# Design review: a minibinder for the acyl-CoA thioesterase of a Verrucomicrobiota bacterium

Target, an acyl-CoA thioesterase that may be shown here as a single domain: MESPRHRQTLEVAFGDTDASGWVHFPNIFRYVELAEHTFLSSRGIIVFDRNEGGWPRVNVSADFKRPLQLGDRIEVLLGISRIGAASVTWDFEIIGSDGELAASGSMTTVRVGPDGKPKILSEDERANLEGR
Starting binder, a minibinder of 67 residues: SSGRWHVEAFRDEEVFFATGDIDAQIKAARKLAEAKARENFPDRPNYTIEPLPDGMALLVVPLPDDD

Predicted structure:
């Protein structure tokens, strides 16, 4: 990924691993979610507020080339591949501690109102995601 | 070469937006995952599907390395 919107550095914790010593796959998606939430916050978007609704994840897909292990210092590169009317599709790469690509994929989130139903992105939200 | 994996977590959006019942969400997500696995990976009989606590289903497909 040449021009990520956000870079998130983190370290794999013991609680992220299973009996194999490798990161359990759902925890990889938590790393991507952390990157997403940090980016949104940096753009002034409140990710969780009962009065504003939310941004539930509806799909996450990844291809893994190698496992991640306890103590690895990794980087999540986050980009936006599409901004729909009520949805955002993110792309991501996970760079392992050796500097090599460990995983790549995409994630789709849906903007919802306080009723939990999809709602169209506001002009301000769209501008903030686009960096305007 | 070592193995690779395709991993996907997803929801049945119709069920998700219709109810807060996590068990119903998981059941629908699992059915969707099974359909997608058969459609997209018919030659990978060793895939697994497991529920996630947030109402999604996790599909894991082991893939061979390409030469």
């Amino acid at each position: 990924m040449e021009s990520p919107r956000h870079r998130q550095t983190l370290e794999v914790a013991f609680g992220d691993t299973d009996a194999s010593g490798w990161v359990h796959f759902p925890n990889i998606f938590r790393y991507v979610e952390l990157a997403e939430h940090t980016f949104l916050s940096s753009r002034g978007i409140i990710v969780f507020d009962r009065n504003e609704g939310g941004w539930p994840r509806v799909n996450v897909s990844a291809d893994f080339k190698r496992p991640l292990q306890l103590g690895d210092r990794i980087e999540v590169l986050l980009g936006i591949s599409r901004i729909g009317a009520a949805s955002v599709t993110w792309d991501f790469e996970i760079i392992g501690s050796d500097g090599e690509l460990a995983a790549s994929g995409s994630m789709t989130t849906v903007r919802v109102g306080p009723d939990g139903k999809p709602k169209i992105l506001s002009e301000d939200e769209r501008a903030n995601l686009e960096g305007r | 070469s070592s193995g690779r994996w395709h991993v996907e977590a997803f929801r049945d959006e119709e069920v998700f937006f219709a109810t807060g019942d996590i068990d119903a969400q998981i059941k629908a997500a699992r059915k969707l995952a099974e359909a997608k696995a058969r459609e997209n990976f018919p030659d990978r009989p060793n895939y697994t599907i497991e529920p996630l606590p947030d109402g999604m289903a996790l599909l894991v497909v082991p893939l061979p390395d390409d030469d």

## The site and the starting interface

Acyl-CoA thioesterases split acyl-CoA into a free fatty acid and coenzyme A. The site on this one combines a greasy patch with a strand edge. Target residues Phe25, Pro26 and Phe29 lie in a helix, and the strand running from Val58 to Phe64 passes beside them. Loops add Pro56, Arg57, Lys65 and the stretch from Gly116 to Pro118, with Val110 and Val112 close by.

The binder's first strand pairs with that target strand through backbone hydrogen bonds: Trp5 with Phe64, Val7 with Ala62, Ala9 with Val60 and Arg11 with Val58. Between them, His6 bonds to Asp63 and Glu8 to Asn59. The binder's first helix brings Phe16 to Pro56 and Phe17 to Val110, Val112 and Pro118. Its third strand sets Met56 on Val58, Leu58 on Pro26 and Val60 on Phe25, while Asp54 forms a salt bridge with Arg57.

The structures and the binding outcomes below are all a prediction model's reasonable guesses; nothing here has been measured. Each variant is compared with the working design, which at the outset is the starting binder.

## The paired strand at Ala9 and Phe10

Ala9Ser likely disfavors complex formation, and by a wide margin, so the working design stands. Ala9 sits mid-strand, its small side chain against Phe29 of the target and its backbone paired with Val60. With serine, the model no longer settles on a definite placement at this position. A plausible reason is that serine's polar hydroxyl suits the aromatic Phe29 less well than alanine's methyl.

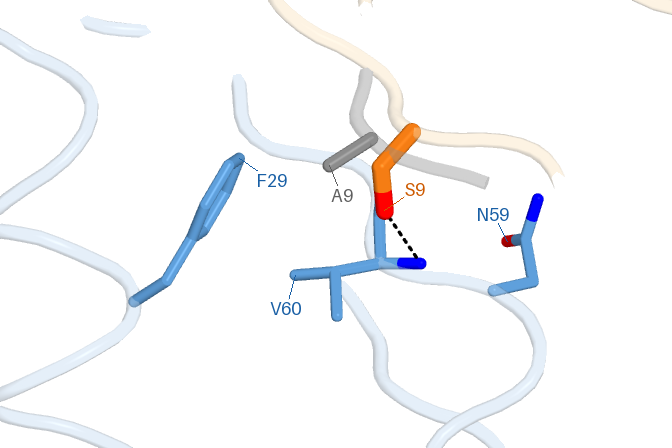
Ala9Ser, with the old side chain in gray, the new one in orange and target residues Phe29, Asn59 and Val60 in blue. Only one of the repeated predictions is pictured each time, with dashes for its possible hydrogen bonds; the text follows the consensus of the predictions, so the two can differ.

In the Phe10Leu mutant, target binding is predicted to be preserved, and the working design is kept. Phe10 only grazes Val58 and Asn59 of the target, and leucine does the same. Elsewhere, Glu8 now packs against Asn59, while Trp5 loses Phe64 and Asp54 loses its salt bridge with Arg57. Exchanging one nonpolar side chain for another at so light a contact probably changes little.

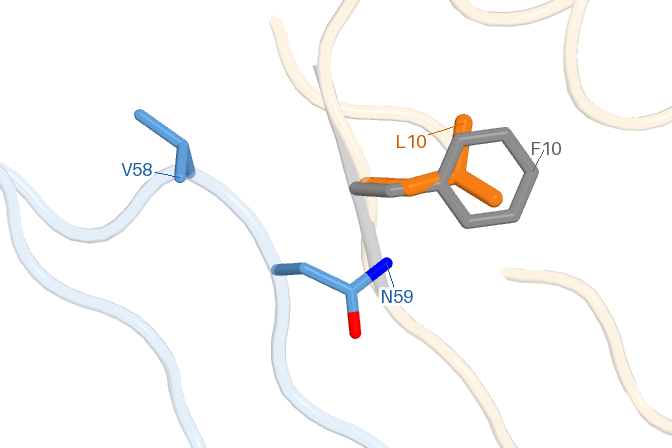
Phe10Leu beside target residues Val58 and Asn59.

## The third strand at Met56 and the first at Glu8

The binder bearing Met56Tyr is predicted to engage the target far less tightly than the working design, which remains in place. Met56 rests on Val58 of the target. Tyr56 gives up that packing, and its side chain hydrogen-bonds to the backbone of Arg57 instead. Phe17 gains Pro56 and Val58, but Leu58 leaves Pro26 and the Asp54 salt bridge with Arg57 disappears. The new hydrogen bond seems not to repay the lost nonpolar contact.

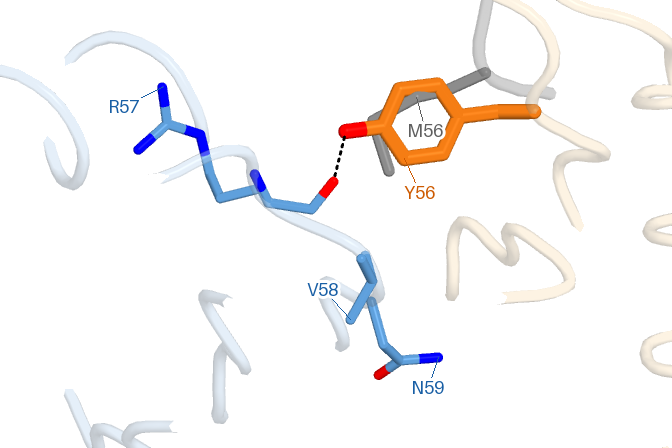
Met56Tyr beside target residues Arg57, Val58 and Asn59.

Introducing Glu8Leu into the binder is predicted to lower its affinity for the target, a clear loss though not an extreme one. The mutation is dropped. Glu8 hydrogen-bonds to Asn59 and packs on Ser61, both target residues; Leu8 keeps only Ser61. The contacts from Leu58 to Pro26 and from Asp54 to Arg57 are lost as well. Leucine's side chain cannot hydrogen-bond, which likely makes it a poor match for polar neighbors.

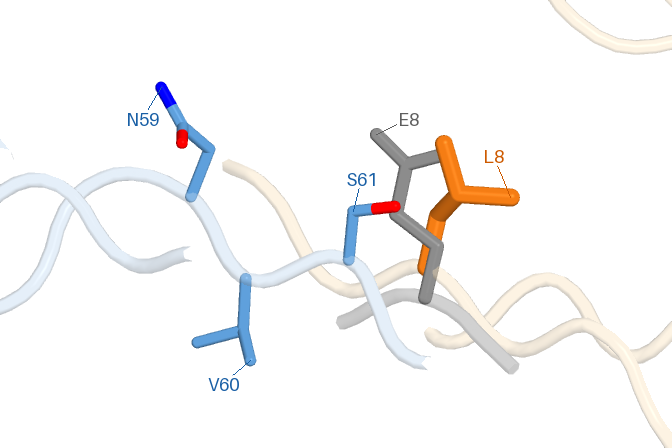
Glu8Leu beside target residues Asn59, Val60 and Ser61.

## Trp5, Val7 and the first helix

The Trp5Asp/Glu13Met variant is set against the working design, and its predicted binding is found to be inferior; the working design carries on. Trp5 covers Trp22, Phe25 and Phe64 of the target, whereas Asp5 retains only the backbone pairing with Phe64. Met13 still packs on Val58, as Glu13 did. Leu58 gains Phe25, but Glu8 loses Asn59 and Met56 loses Val58. A charged aspartate is probably a poor substitute for tryptophan among aromatic rings, though the pair leaves each mutation's share open.

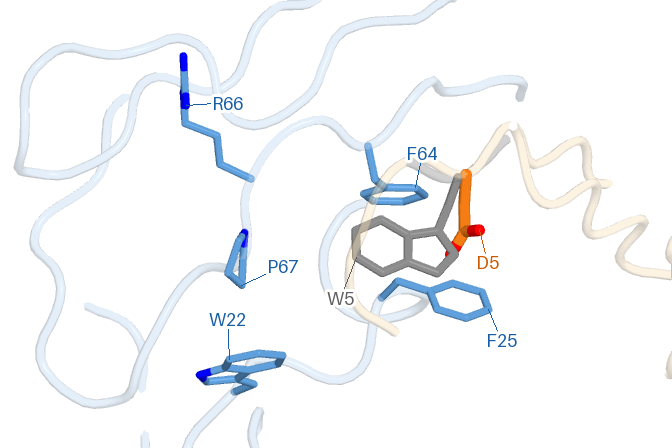
Trp5Asp, from the variant that also carries Glu13Met, beside target residues Trp22, Phe25, Phe64, Arg66 and Pro67.

Val7Ile/Phe17Val likely disfavors complex formation, again strongly, and neither mutation is kept. Val7 nestles among Phe25, Phe29 and Phe64 of the target while its backbone pairs with Ala62. Phe17 packs on Val110, Val112 and Pro118, and its backbone hydrogen-bonds to Lys117. In the variant, neither position has a placement the model trusts. Valine is smaller than phenylalanine and may fill its pocket poorly, but the effect of isoleucine cannot be separated from it.

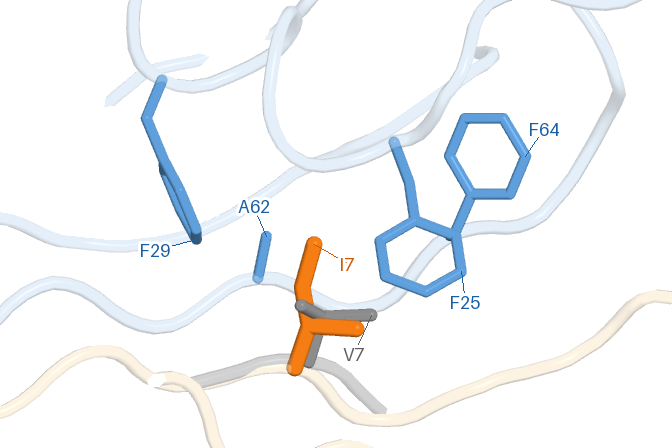
Val7Ile, from the variant that also carries Phe17Val, beside target residues Phe25, Phe29, Ala62 and Phe64.

## The Pro26 patch and the Asn59 edge

In the Leu58Tyr mutant, target binding is predicted to be preserved, so there is no change to the working design. Leu58 packs on Pro26 of the target, and Tyr58 spreads over Phe25, Pro26 and Phe29. In exchange, Trp5 loses Phe25, Glu8 loses its hydrogen bond to Asn59, and Asp54 loses Arg57. An aromatic side chain suits this greasy patch, and the losses elsewhere may offset what it gains.

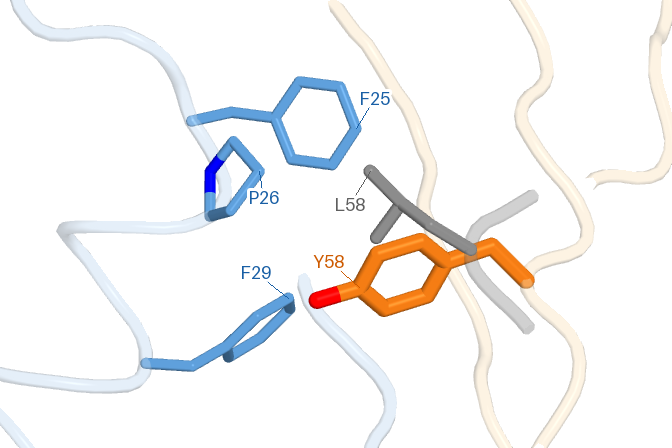
Leu58Tyr beside target residues Phe25, Pro26 and Phe29.

The binder bearing Phe10Asp/Glu13Ile is predicted to engage the target far less tightly than the working design does, and it is set aside. Asp10 gains a hydrogen bond to Asn59 of the target, and Ile13 keeps the packing on Val58. Met56, however, leaves Val58, Leu58 leaves Pro26, and Asp54 releases Arg57. The lost nonpolar contacts fit the poor outcome, but nothing shows which mutation causes them.

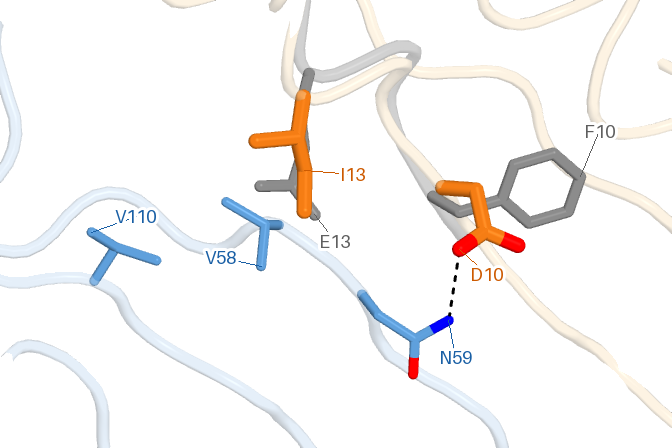
Phe10Asp/Glu13Ile beside target residues Val58, Asn59 and Val110.

## Position 8 again, and the start of the helix

Introducing Glu8Thr into the binder raises its predicted affinity for the target, a plain gain, and the mutation is carried forward: the working design now has Thr8. Thr8 keeps the packing on Ser61 but gives up Glu8's hydrogen bond to Asn59, so the contacts alone do not explain the improvement. One possibility is that threonine is small and uncharged yet still polar, where glutamate brings a charge and leucine has no polar group.

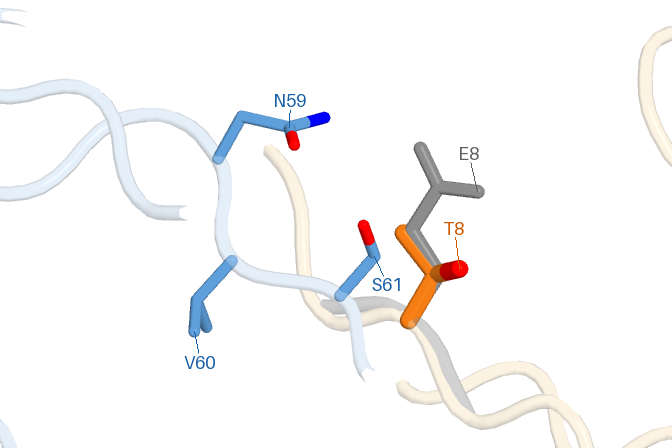
Glu8Thr beside target residues Asn59, Val60 and Ser61.

The Glu13Gln variant is set against this new working design, and its predicted binding is found to be indistinguishable. It is not adopted. Glu13 lies on the first helix, packed against Val58 of the target, and Gln13 packs there too. The two side chains are close in size, and the contact does not seem to depend on glutamate's charge.

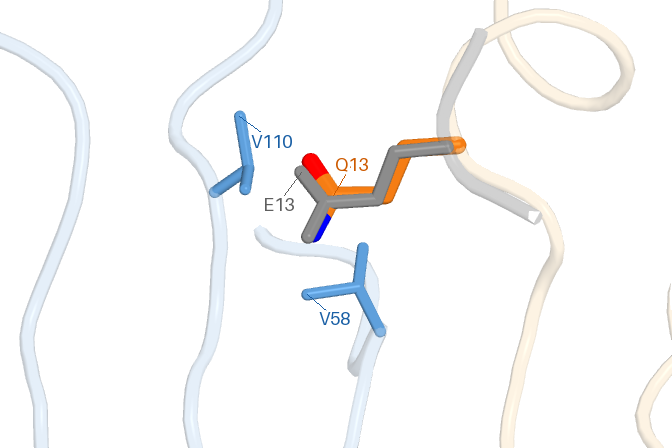
Glu13Gln beside target residues Val58 and Val110.

Arg11Glu/Ala18Leu likely disfavors complex formation, by a large margin, and the working design is unchanged. The side chain of Arg11 hydrogen-bonds to the backbone of Arg57 and packs on Val58, and its own backbone pairs with Val58, all on the target. Ala18 merely brushes Lys117. Neither mutated position is placed with any certainty. Glutamate is shorter than arginine and may not reach the same partners, but Ala18Leu could also contribute.

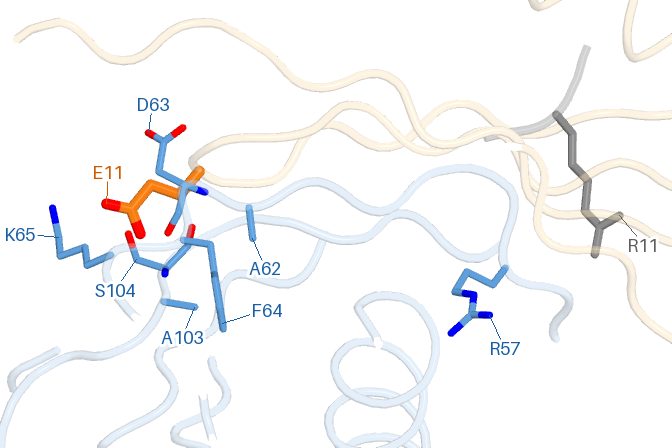
Arg11Glu, from the variant that also carries Ala18Leu, laid onto the earlier design's pose beside target residues Arg57, Ala62, Asp63, Phe64, Lys65, Ala103 and Ser104.

## Position 10 again, and the second helix

In the Phe10Leu/Leu32Lys mutant, target binding is predicted to be enhanced, again a plain gain. Both mutations join Thr8 in the working design. Phe10 packs on Asn59 of the target here, while Leu10 only skims Val58 and Asn59. Thr8 loses its packing on Ser61, and position 32, on the second helix, has no steady target contact before or after. The contacts therefore do not account for the gain. Phe10Leu alone is neutral in the starting binder, which hints at a contribution from Lys32, but that binder still has Glu8 and Lys32 is never tested alone.

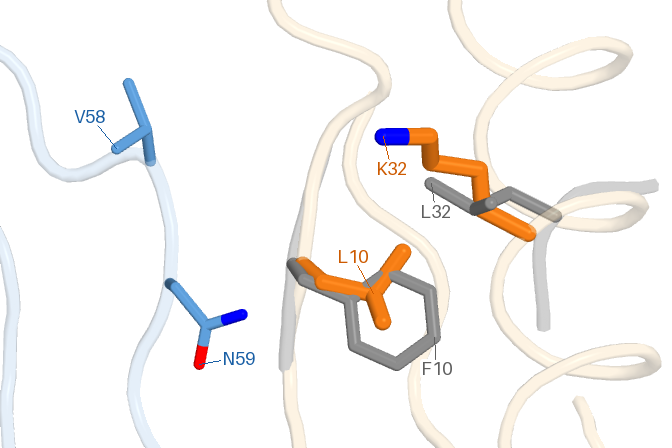
Phe10Leu/Leu32Lys beside target residues Val58 and Asn59.

The binder bearing Ala35Lys/Tyr47Ile is predicted to engage the target less tightly than the working design does, so both mutations are dropped. Position 35 is on the second helix and position 47 in a loop, and neither holds a steady target contact with the old or the new residue. The changes appear elsewhere: Phe17 gains Val58, while Met56 loses Val58 and Leu58 loses Pro26. Any effect is presumably indirect, and the pair does not show where it starts.

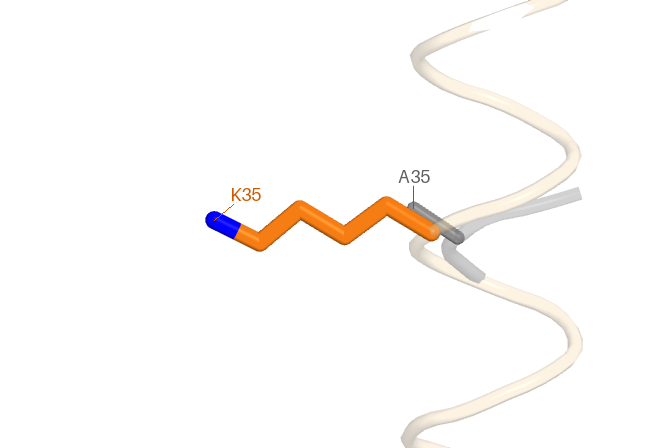
Ala35Lys, from the variant that also carries Tyr47Ile, with no target residue close enough to be drawn.

Introducing Ala18Glu/Ala35Lys into the binder keeps its predicted affinity for the target about where it was, and the working design stays. Glu18 touches Lys117 of the target as lightly as Ala18 does, and Lys35 reaches nothing. Phe17 also picks up Val58. Opposite charges at positions 18 and 117 could attract, but the contact is probably too slight to matter.

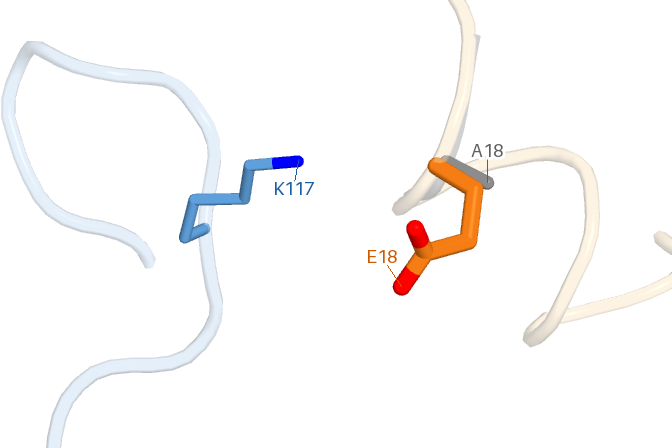
Ala18Glu, from the variant that also carries Ala35Lys, beside target residue Lys117.

The Ala35Lys variant is set against the working design, and its predicted binding is found to be indistinguishable; the lysine is not carried forward. Neither alanine nor lysine meets the target here, which is probably why the added charge goes unnoticed. This neutral result also shifts suspicion for the earlier paired loss toward Tyr47Ile.

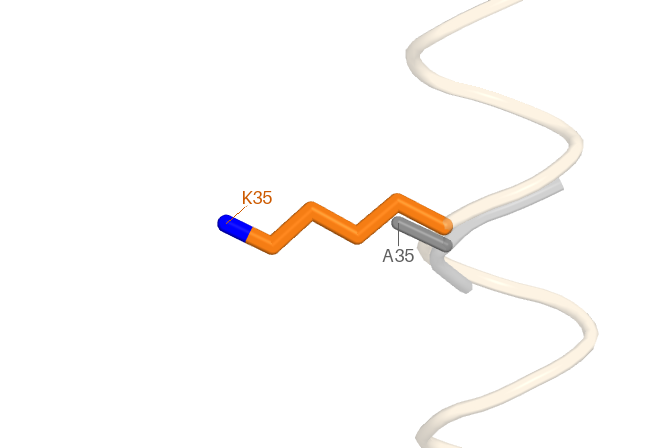
Ala35Lys alone, with no target residue close enough to be drawn.

Tyr47Ile likely disfavors complex formation, and strongly, leaving the working design as it is. Tyr47 has no steady target contact, yet replacing it costs Ala9 its packing on Phe29, Met56 its packing on Val58 and Leu58 its packing on Pro26. Isoleucine lacks tyrosine's ring and hydroxyl, so Tyr47 may help hold the binder in shape. Why the loss looks milder alongside Lys35 is unclear.

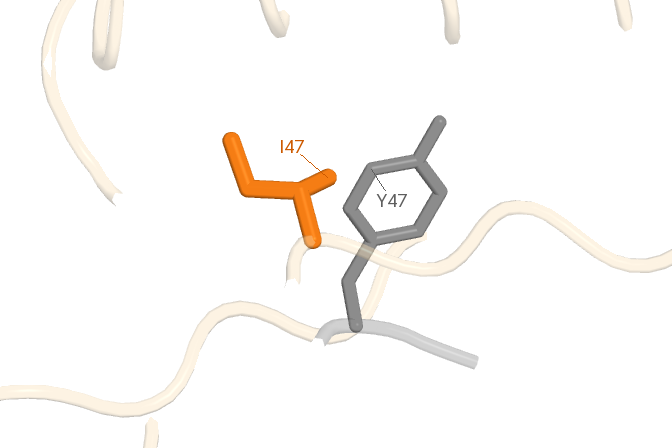
Tyr47Ile, with no target residue close enough to be drawn.

## The Phe64 end of the strand and the helices behind

In the Trp5Asp/His6Arg mutant, target binding is predicted to be greatly diminished, and the working design is retained. Trp5 packs on Phe25 and Phe64 of the target and pairs with Phe64 through its backbone, while His6 hydrogen-bonds to Asp63. Neither replacement gets a dependable placement. Aspartate again puts a charge where an aromatic ring had been, a likely handicap, but the share due to His6Arg stays unknown.

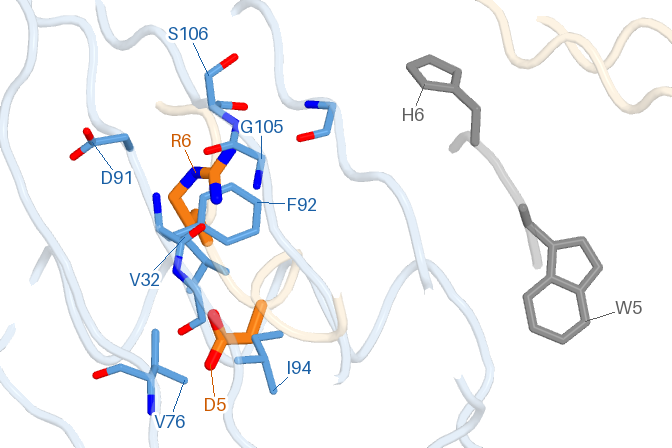
Trp5Asp/His6Arg laid onto the earlier design's pose beside target residues Val32, Ser61, Val76, Asp91, Phe92, Glu93, Ile94, Gly105 and Ser106.

The binder bearing Ala18Glu/Arg30Thr is predicted to engage the target as tightly as the working design does, and it is not adopted. Glu18 still only grazes Lys117 of the target. Position 30, on the second helix, has no steady target contact with either residue, so removing arginine's charge there probably matters little.

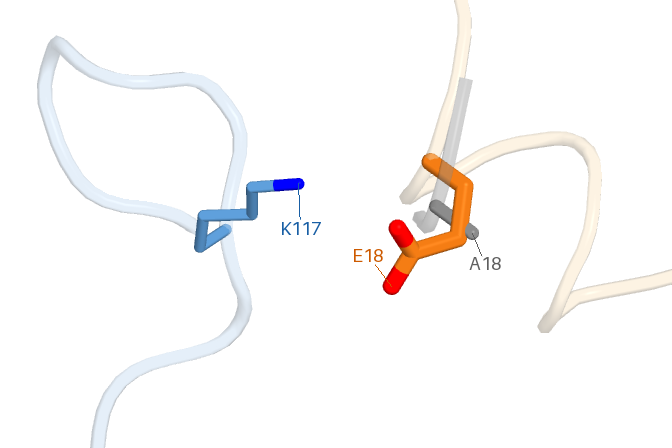
Ala18Glu, from the variant that also carries Arg30Thr, beside target residue Lys117.

## The best design and what this target wants

The best design overall is the starting binder with Glu8Thr, Phe10Leu and Leu32Lys, and its predicted binding is far better than the starting binder's.

Best design: SSGRWHVTALRDEEVFFATGDIDAQIKAARKKAEAKARENFPDRPNYTIEPLPDGMALLVVPLPDDD

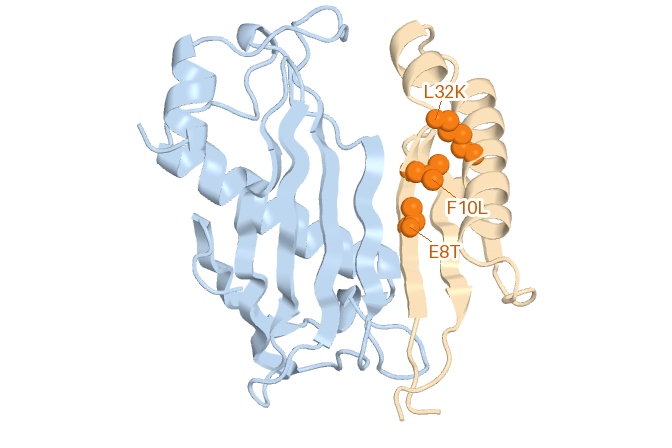
The whole complex of the best design, with the target in pale blue, the binder in pale orange and the side chains that differ from the start as orange spheres.

In its modelled interface the strand pairing is intact, and Thr8 now hydrogen-bonds to Ser61 of the target. One blemish remains: Arg4 of the binder lies close to Lys65 of the target, a pairing of like charges that no variant addresses.

The predictions favor a binder strand that pairs along Val58 to Phe64 and presents the right side chain at each step. Position 5 wants a large aromatic to cover Phe25 and Phe64; aspartate appears only in losing pairs. Position 9 wants alanine, since even serine is predicted to cost a great deal. Position 8 favors threonine, small and polar, over glutamate or leucine. Position 10 accepts leucine or phenylalanine, while aspartate falls within a losing pair.

His6, Val7, Arg11 and Phe17 all make several contacts or a specific polar one, and are best kept. Their replacements were tried only in losing pairs, so the evidence for each is suggestive.

On the third strand, position 56 wants nonpolar methionine against Val58, not tyrosine. Position 58 accepts leucine or tyrosine against the patch around Pro26. On the first helix, position 13 tolerates glutamine as well as glutamate.

Away from the interface, lysine at position 35 is neutral, and lysine at 32 belongs to a favorable pair. Tyr47 deserves protection even though it does not touch the target. The main things to avoid are charge among the target's aromatic residues, polar groups against Phe29, and the assumption that a new hydrogen bond will make up for lost nonpolar packing.